Researcher: What surface does this minibinder cover on its target, a MepB family protein from Bacillales? Here are the sequences.

Target: MKTKVWLTQLFPQLKNLTVEHQNLAYEGCVFTVDGNNYRSRLAKRTPTKAGYFTAFWQKDATGKNQPFAEGDIQYLLIFTEEGDYFCFPKEALHALAIVTTATHQGKMAMRFYAPHEQGLNKTATTTQRKQAPYYKKRR

Starting binder: SRQAKIDRLKELAKLISFTLEMLQKDISEFAKDASEKNRQDVLDSKENFVMFVNGFFKTLEKLLQ

Folding the sequences together gives this model.
Amino acid sequence: MKTKVWLTQLFPQLKNLTVEHQNLAYEGCVFTVDGNNYRSRLAKRTPTKAGYFTAFWQKDATGKNQPFAEGDIQYLLIFTEEGDYFCFPKEALHALAIVTTATHQGKMAMRFYAPHEQGLNKTATTTQRKQAPYYKKRR
Amino acid sequence: SRQAKIDRLKELAKLISFTLEMLQKDISEFAKDASEKNRQDVLDSKENFVMFVNGFFKTLEKLLQ
Repeated sequence: MKTKVWLTQLFPQLKNLTVEHQNLAYEGCVFTVDGNNYRSRLAKRTPTKAGYFTAFWQKDATGKNQPFAEGDIQYLLIFTEEGDYFCFPKEALHALAIVTTATHQGKMAMRFYAPHEQGLNKTATTTQRKQAPYYKKRR
Repeated sequence: SRQAKIDRLKELAKLISFTLEMLQKDISEFAKDASEKNRQDVLDSKENFVMFVNGFFKTLEKLLQ
């Protein structure tokens, strides 16, 4: 998994790196950095549309797919295939409705747009703007 | 509400379209190279596609009640 290499370069102090077997296609990992719980994914290019796509669900006790809840993640890292990434802290996970809270059900998949993507429709442009504060170049 | 269900159906339709594209790409890659990794990619994309299709039908049934 190429994102494991990127994670160890970004966080030499990471601990307890574990592969998530659900979402293997998206290189799901769980780890800690300085006591904070992280999950990561590789977002893949969509073949005919701008942007990237990834899934980040878990199975509940009955085996059904569910979003993550607001206790499950403190940081969500989403790598693009080129190695740049988004880092969503807890407040972003709430603001983007990624995690399930008492008032909202979270998401099980999402589209991501790097700030330099062009030719986006109105909905994609809005999503790009909301995601831009969390975008980071790896190099 | 009725409108909330309609909005959810629109979102699920978009997710179905994206997951179908990913599944088609992964099938094509498996056809080129039948590795265990590429096999698993197809199975994961199938699971994501099926998950959103099932969610769509459940939401549609509730809308029509």

Modeller: Its two helices lie across a patch of strands and loops, with basic side chains such as Lys49 and Arg111 alongside hydrophobic ones such as Phe53, Trp57 and Met108. The structures and outcomes here are model predictions, so experiments could tell a different story.

Researcher: Each round makes one swap in the parent, the best binder so far. Is Asp41→Phe, in the second helix, predicted to strengthen or weaken binding?

Modeller: Predicted to strengthen it. Asp41 only grazes the target's Ala25 and Lys44, whereas Phe rests against Ala25. The gain could come from that packing or from shedding a charge that does little here. The swap joins the parent.

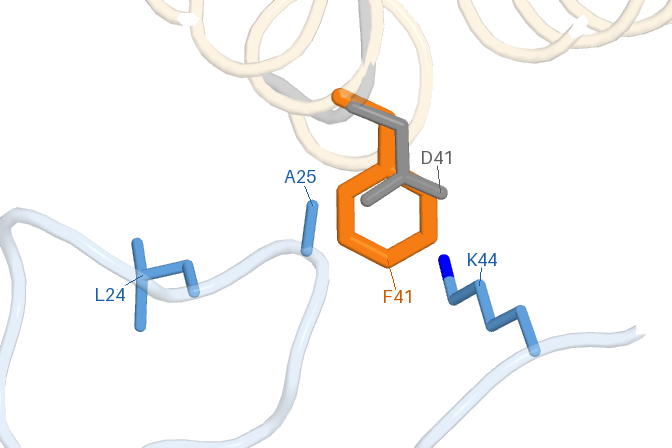
Asp41→Phe near the target's Leu24, Ala25 and Lys44, with the old side chain gray, the new one orange and target residues blue. In every panel, a dashed line is a polar contact in that particular model; only those that persist from model to model count as bonds in the text.

Researcher: Is Phe18→Asp, in the first helix, an upgrade?

Modeller: Yes, a predicted upgrade. Phe18 lies against the target's Lys49, Phe53 and Arg111. Asp still touches Phe53 and Arg111, and forms salt bridges with Lys49 and Arg111. A short acid seems to suit this basic spot better than a ring does. The parent now carries both Phe41 and Asp18.

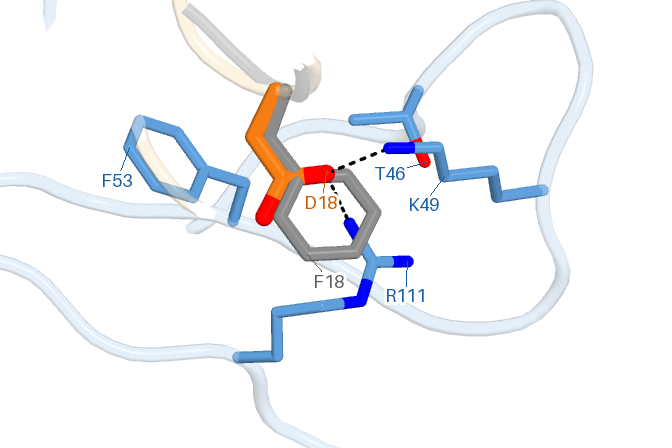
Phe18→Asp beside the target's Thr46, Lys49, Phe53 and Arg111.

Researcher: Estimate whether Glu47→Gln, in the second helix, improves, impairs or maintains binding.

Modeller: Likely maintains it, by the prediction. Gln keeps Glu47's packing on the target's Trp57 but loses the salt bridge to Lys59 and the hydrogen bond to Asn65. Those polar links apparently add little, perhaps because water competes for them. The parent keeps Glu47.

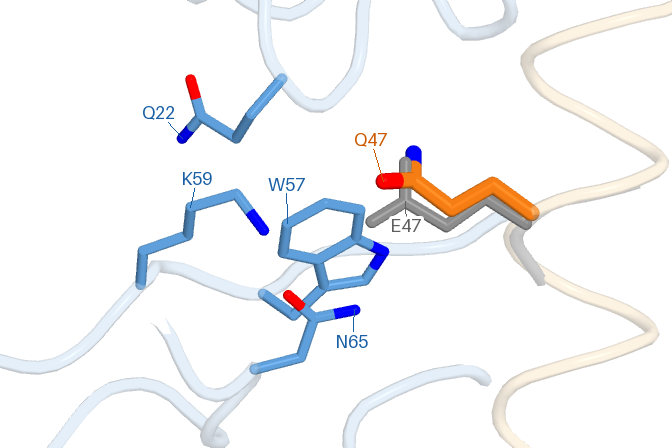
Glu47→Gln with the target's Gln22, Trp57, Lys59 and Asn65.

Researcher: Does Ala4→Glu, early in the first helix, strengthen or weaken predicted binding?

Modeller: Neither; it stays about the same. Neither Ala nor Glu has a lasting contact with the target, so the new charge has no evident partner there. Ala4 stays.

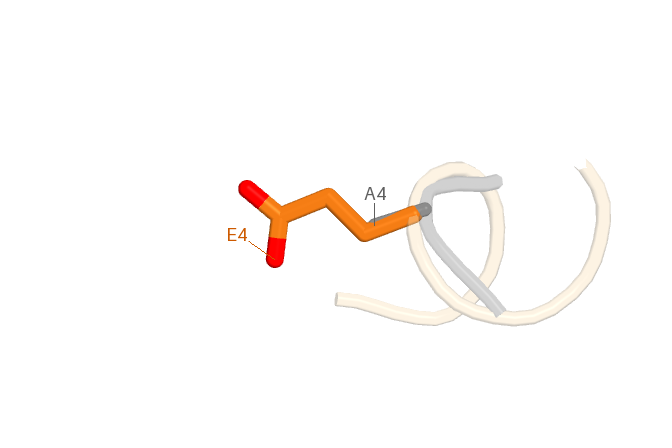
Ala4→Glu, with no target residue near enough to draw.

Researcher: Is Ile27→Arg, later in that helix, an upgrade?

Modeller: No, a large predicted downgrade. Ile27 makes no steady contact with the target, yet the Arg variant cannot be placed on it with confidence. Interface contacts don't explain this. Possibly Ile helps hold the binder's helices together, a job a long charged side chain does poorly. The swap is dropped.

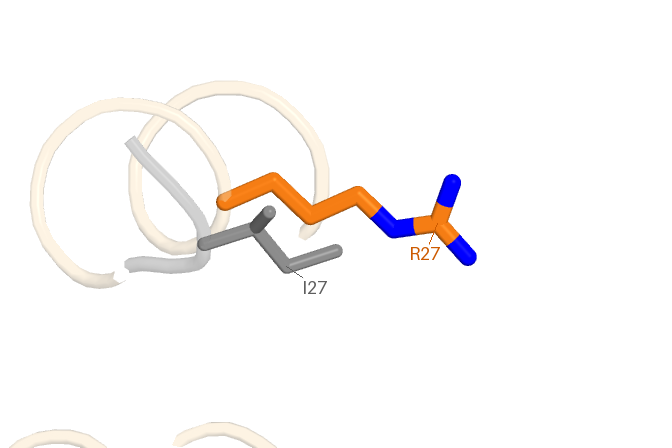
Ile27→Arg, with no target residue within drawing range.

Researcher: What is your estimate for Leu15→Asn, also in the first helix?

Modeller: It likely maintains predicted binding. Leu15 sits against the target's Ala109, while Asn just brushes Ala109 and Phe53. A polar side chain of similar size appears to be tolerated despite the lighter contact. The parent keeps Leu15.

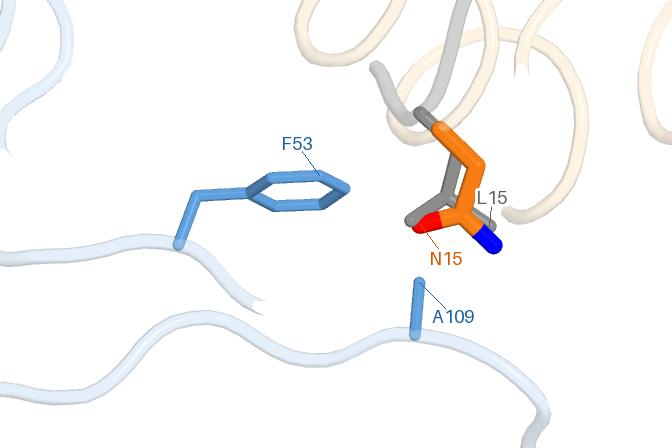
Leu15→Asn next to the target's Phe53 and Ala109.

Researcher: Is Lys25→Leu, on the same helix, expected to strengthen or weaken binding?

Modeller: Neither; predicted binding hardly moves. Lys25 packs against the target's Pro47 and hydrogen-bonds to the backbone of Arg45. Leu keeps only the packing, while the binder's Glu21 picks up contact with the target's Thr46. The hydrogen bond looks dispensable, but with no gain, Lys25 remains.

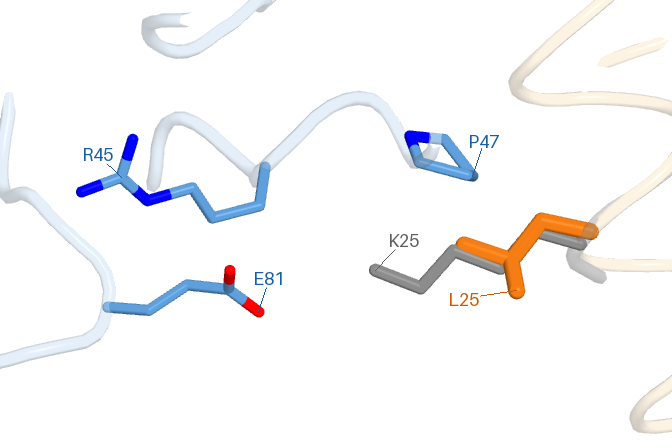
Lys25→Leu near the target's Arg45, Pro47 and Glu81.

Researcher: Would Met22→Tyr, a turn earlier, be an upgrade?

Modeller: No, the model makes it a severe downgrade. Met22 nestles against the target's Lys44, Thr46 and Phe53, and with Tyr there is no reliable bound arrangement. Flexible Met can bend to fit a space that a rigid ring probably overfills. Met22 stays.

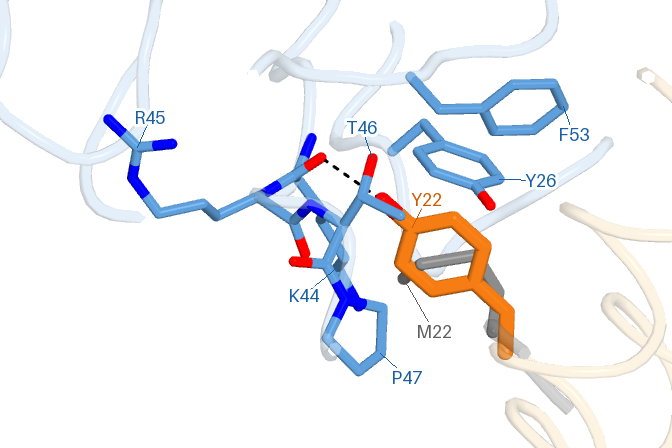
Met22→Tyr among the target's Tyr26, Lys44, Arg45, Thr46, Pro47 and Phe53.

Researcher: Estimate the effect of Lys25→Arg.

Modeller: Predicted binding likely holds level. Arg preserves Lys25's contacts with the target's Pro47 and Arg45 backbone, and adds packing on Lys44 and a salt bridge to Glu81. Extra contacts need not bring a net gain. Lys, Leu and Arg all reach Pro47, which may be all this position needs. The parent is unchanged.

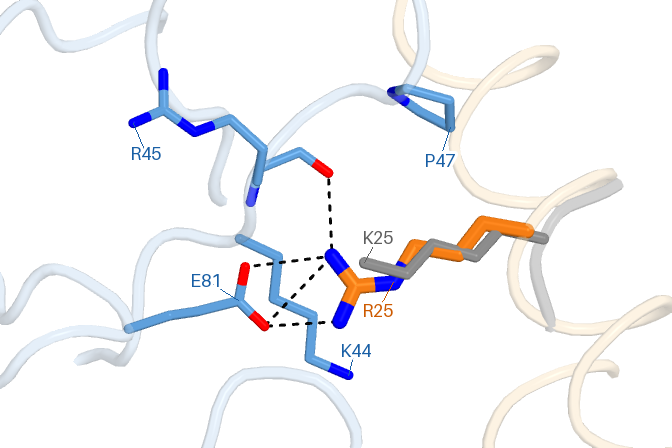
Lys25→Arg with the target's Lys44, Arg45, Pro47 and Glu81.

Researcher: Is Asp18→Glu predicted to strengthen or weaken binding?

Modeller: Predicted to weaken it. Glu makes the same salt bridges to the target's Lys49 and Arg111, and the same packing on Phe53 and Arg111. The losses fall on its neighbours: the binder's Ser17 no longer hydrogen-bonds to Lys49, and Glu21 loses both its packing on the target's Pro47 and its bond to the Thr48 backbone. The extra methylene may nudge the helix away from that loop. Asp18 stays.

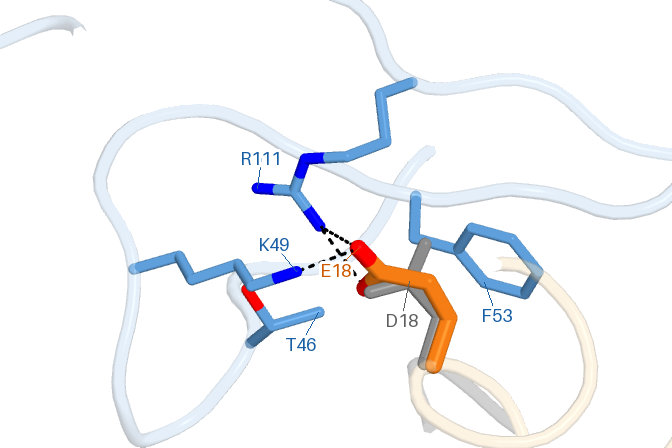
Asp18→Glu beside the target's Thr46, Lys49, Phe53 and Arg111.

Researcher: Is Asp33→Asn, in the loop between the binder's helices, an upgrade?

Modeller: No, more of a sidegrade in the prediction. Neither residue engages the target steadily, and the shapes are so alike that the loop probably accepts either. The parent keeps Asp33.

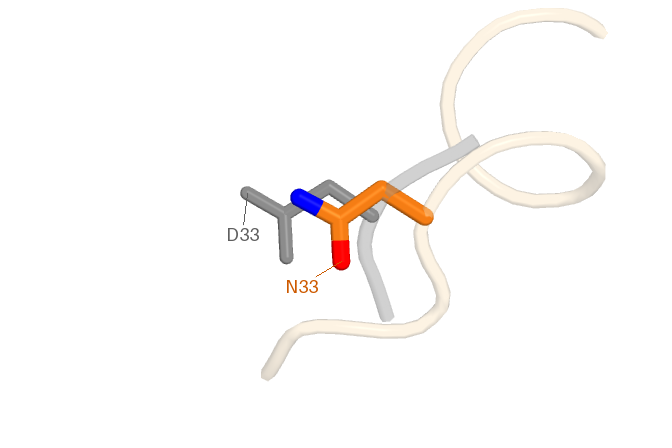
Asp33→Asn, with no target residue close enough to show.

Researcher: Would Asp44→Trp, in the second helix, improve, impair or maintain binding?

Modeller: It likely impairs predicted binding, and badly. Asp44 rests on the target's Ala25 and hydrogen-bonds to the backbone of Leu24 and Ala25. The Trp variant has no trustworthy docked position. A small carboxylate is well suited to accepting bonds from a loop's backbone, whereas Trp cannot take that role and may crowd the loop. Asp44 is retained.

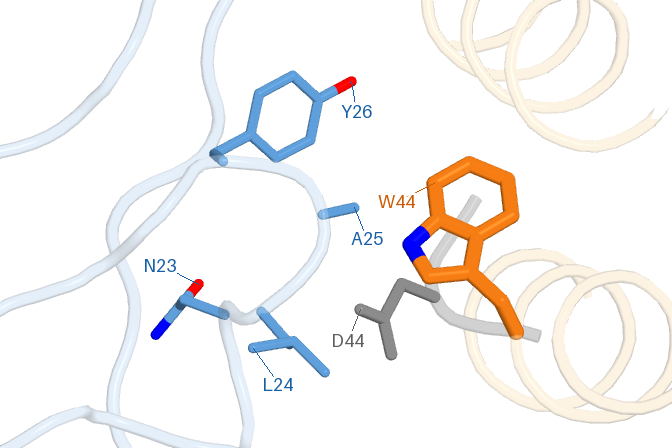
Asp44→Trp, laid onto the parent's pose, by the target's Asn23, Leu24, Ala25 and Tyr26.

Researcher: Does Phe41→Asn strengthen or weaken binding in the model?

Modeller: Neither; predicted binding stays about the same. Asn gives up Phe's packing on the target's Ala25 and only skims Ala25 and Lys44, much as the original Asp did. That suggests the earlier gain owes more to removing the negative charge than to adding a ring, though the contacts don't show why. Phe41 remains in the parent.

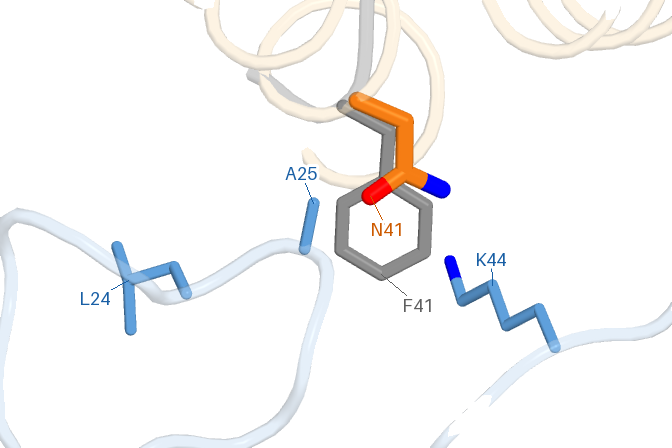
Phe41→Asn near the target's Leu24, Ala25 and Lys44.

Researcher: Is Leu15→Ala an upgrade?

Modeller: No, a predicted downgrade. Leu15's contact with the target's Ala109 disappears, and Ala finds no steady replacement. Since Asn is tolerated, this position seems to need enough length to reach the surface more than it needs hydrophobicity. Leu15 stays.

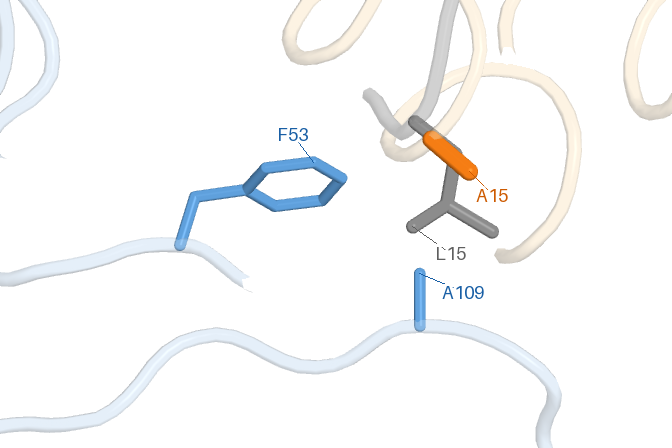
Leu15→Ala next to the target's Phe53 and Ala109.

Researcher: How do you estimate Glu21→Tyr, in the first helix, affects binding?

Modeller: It likely impairs it, with a large predicted drop. Glu21 lies along the target's Pro47, Thr48 and Lys49, hydrogen-bonds to Thr48's side chain and backbone, and forms a salt bridge with Lys49. Tyr keeps only the Pro47 contact. The binder's Ser17 also loses its bond to Lys49, Met22 its contact with Thr46, and Lys25 its contact with Pro47. A new touch between the binder's Asp44 and the target's Asn23 does not compensate. The acid appears to anchor this whole stretch, and the parent keeps it.

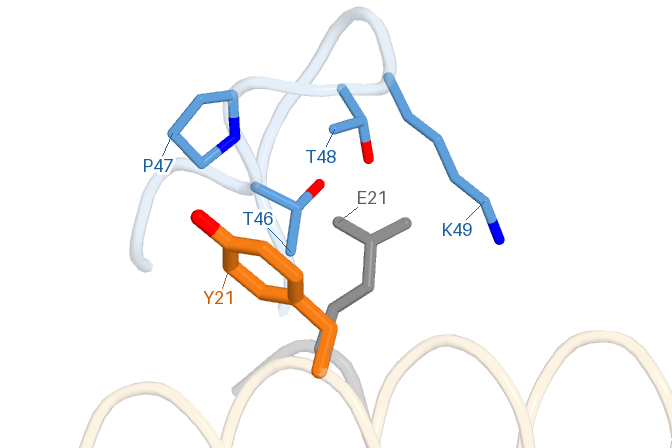
Glu21→Tyr with the target's Thr46, Pro47, Thr48 and Lys49.

Researcher: Is Met51→Phe, in the second helix, predicted to strengthen or weaken binding?

Modeller: Predicted to weaken it. Met51 fits against the target's Trp57, Asn65 and Met108, while Phe keeps Asn65 and Met108 but loses Trp57. The stiffer ring probably cannot follow this surface as Met does, so the swap is left out.

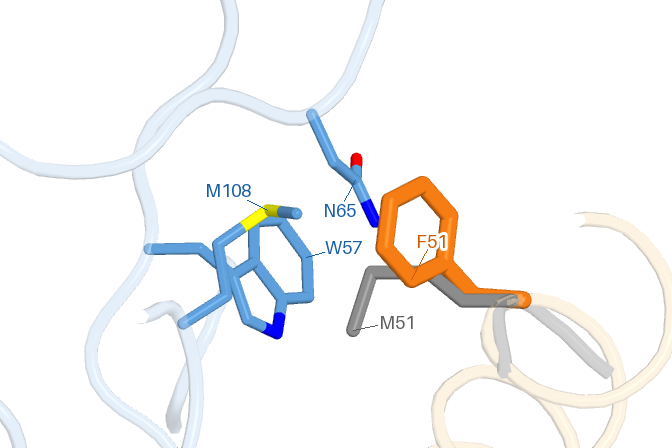
Met51→Phe among the target's Trp57, Asn65 and Met108.

Researcher: Which design comes out best overall?

Modeller: The one carrying Asp41→Phe and Phe18→Asp. Its predicted binding is far better than the starting binder's, and its interface is modelled with confidence.

Final binder: SRQAKIDRLKELAKLISDTLEMLQKDISEFAKDASEKNRQFVLDSKENFVMFVNGFFKTLEKLLQ

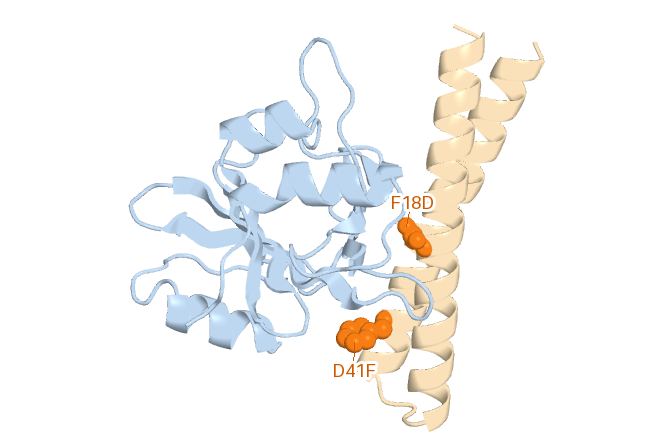
The final complex, with the target pale blue, the binder pale orange and side chains that differ from the start as orange spheres.

Researcher: What does this target want from a binder?

Modeller: On the first helix, the predictions favor a short acid, Asp18, facing the target's Lys49 and Arg111, and Glu21 gripping the target's Pro47 to Lys49 loop. They favor flexible Met22 against the target's Lys44, Thr46 and Phe53, and a side chain at binder position 15 long enough to reach the target's Ala109.

On the second helix, they favor Asp44 against the backbone of the target's Leu24 and Ala25, Met51 against its Trp57 and Met108, and a neutral residue at binder position 41. The binder's Ser17, Thr19, Asn48 and Phe52 also touch the target, but no round varies them. Binder positions 4, 25, 33 and 47 tolerate the swaps tried.

The predictions argue against aromatic rings at binder positions 18, 21, 22, 44 and 51, lengthening Asp18 to Glu, shrinking Leu15 to Ala, and putting Arg in place of Ile27, even though that residue has no steady contact with the target.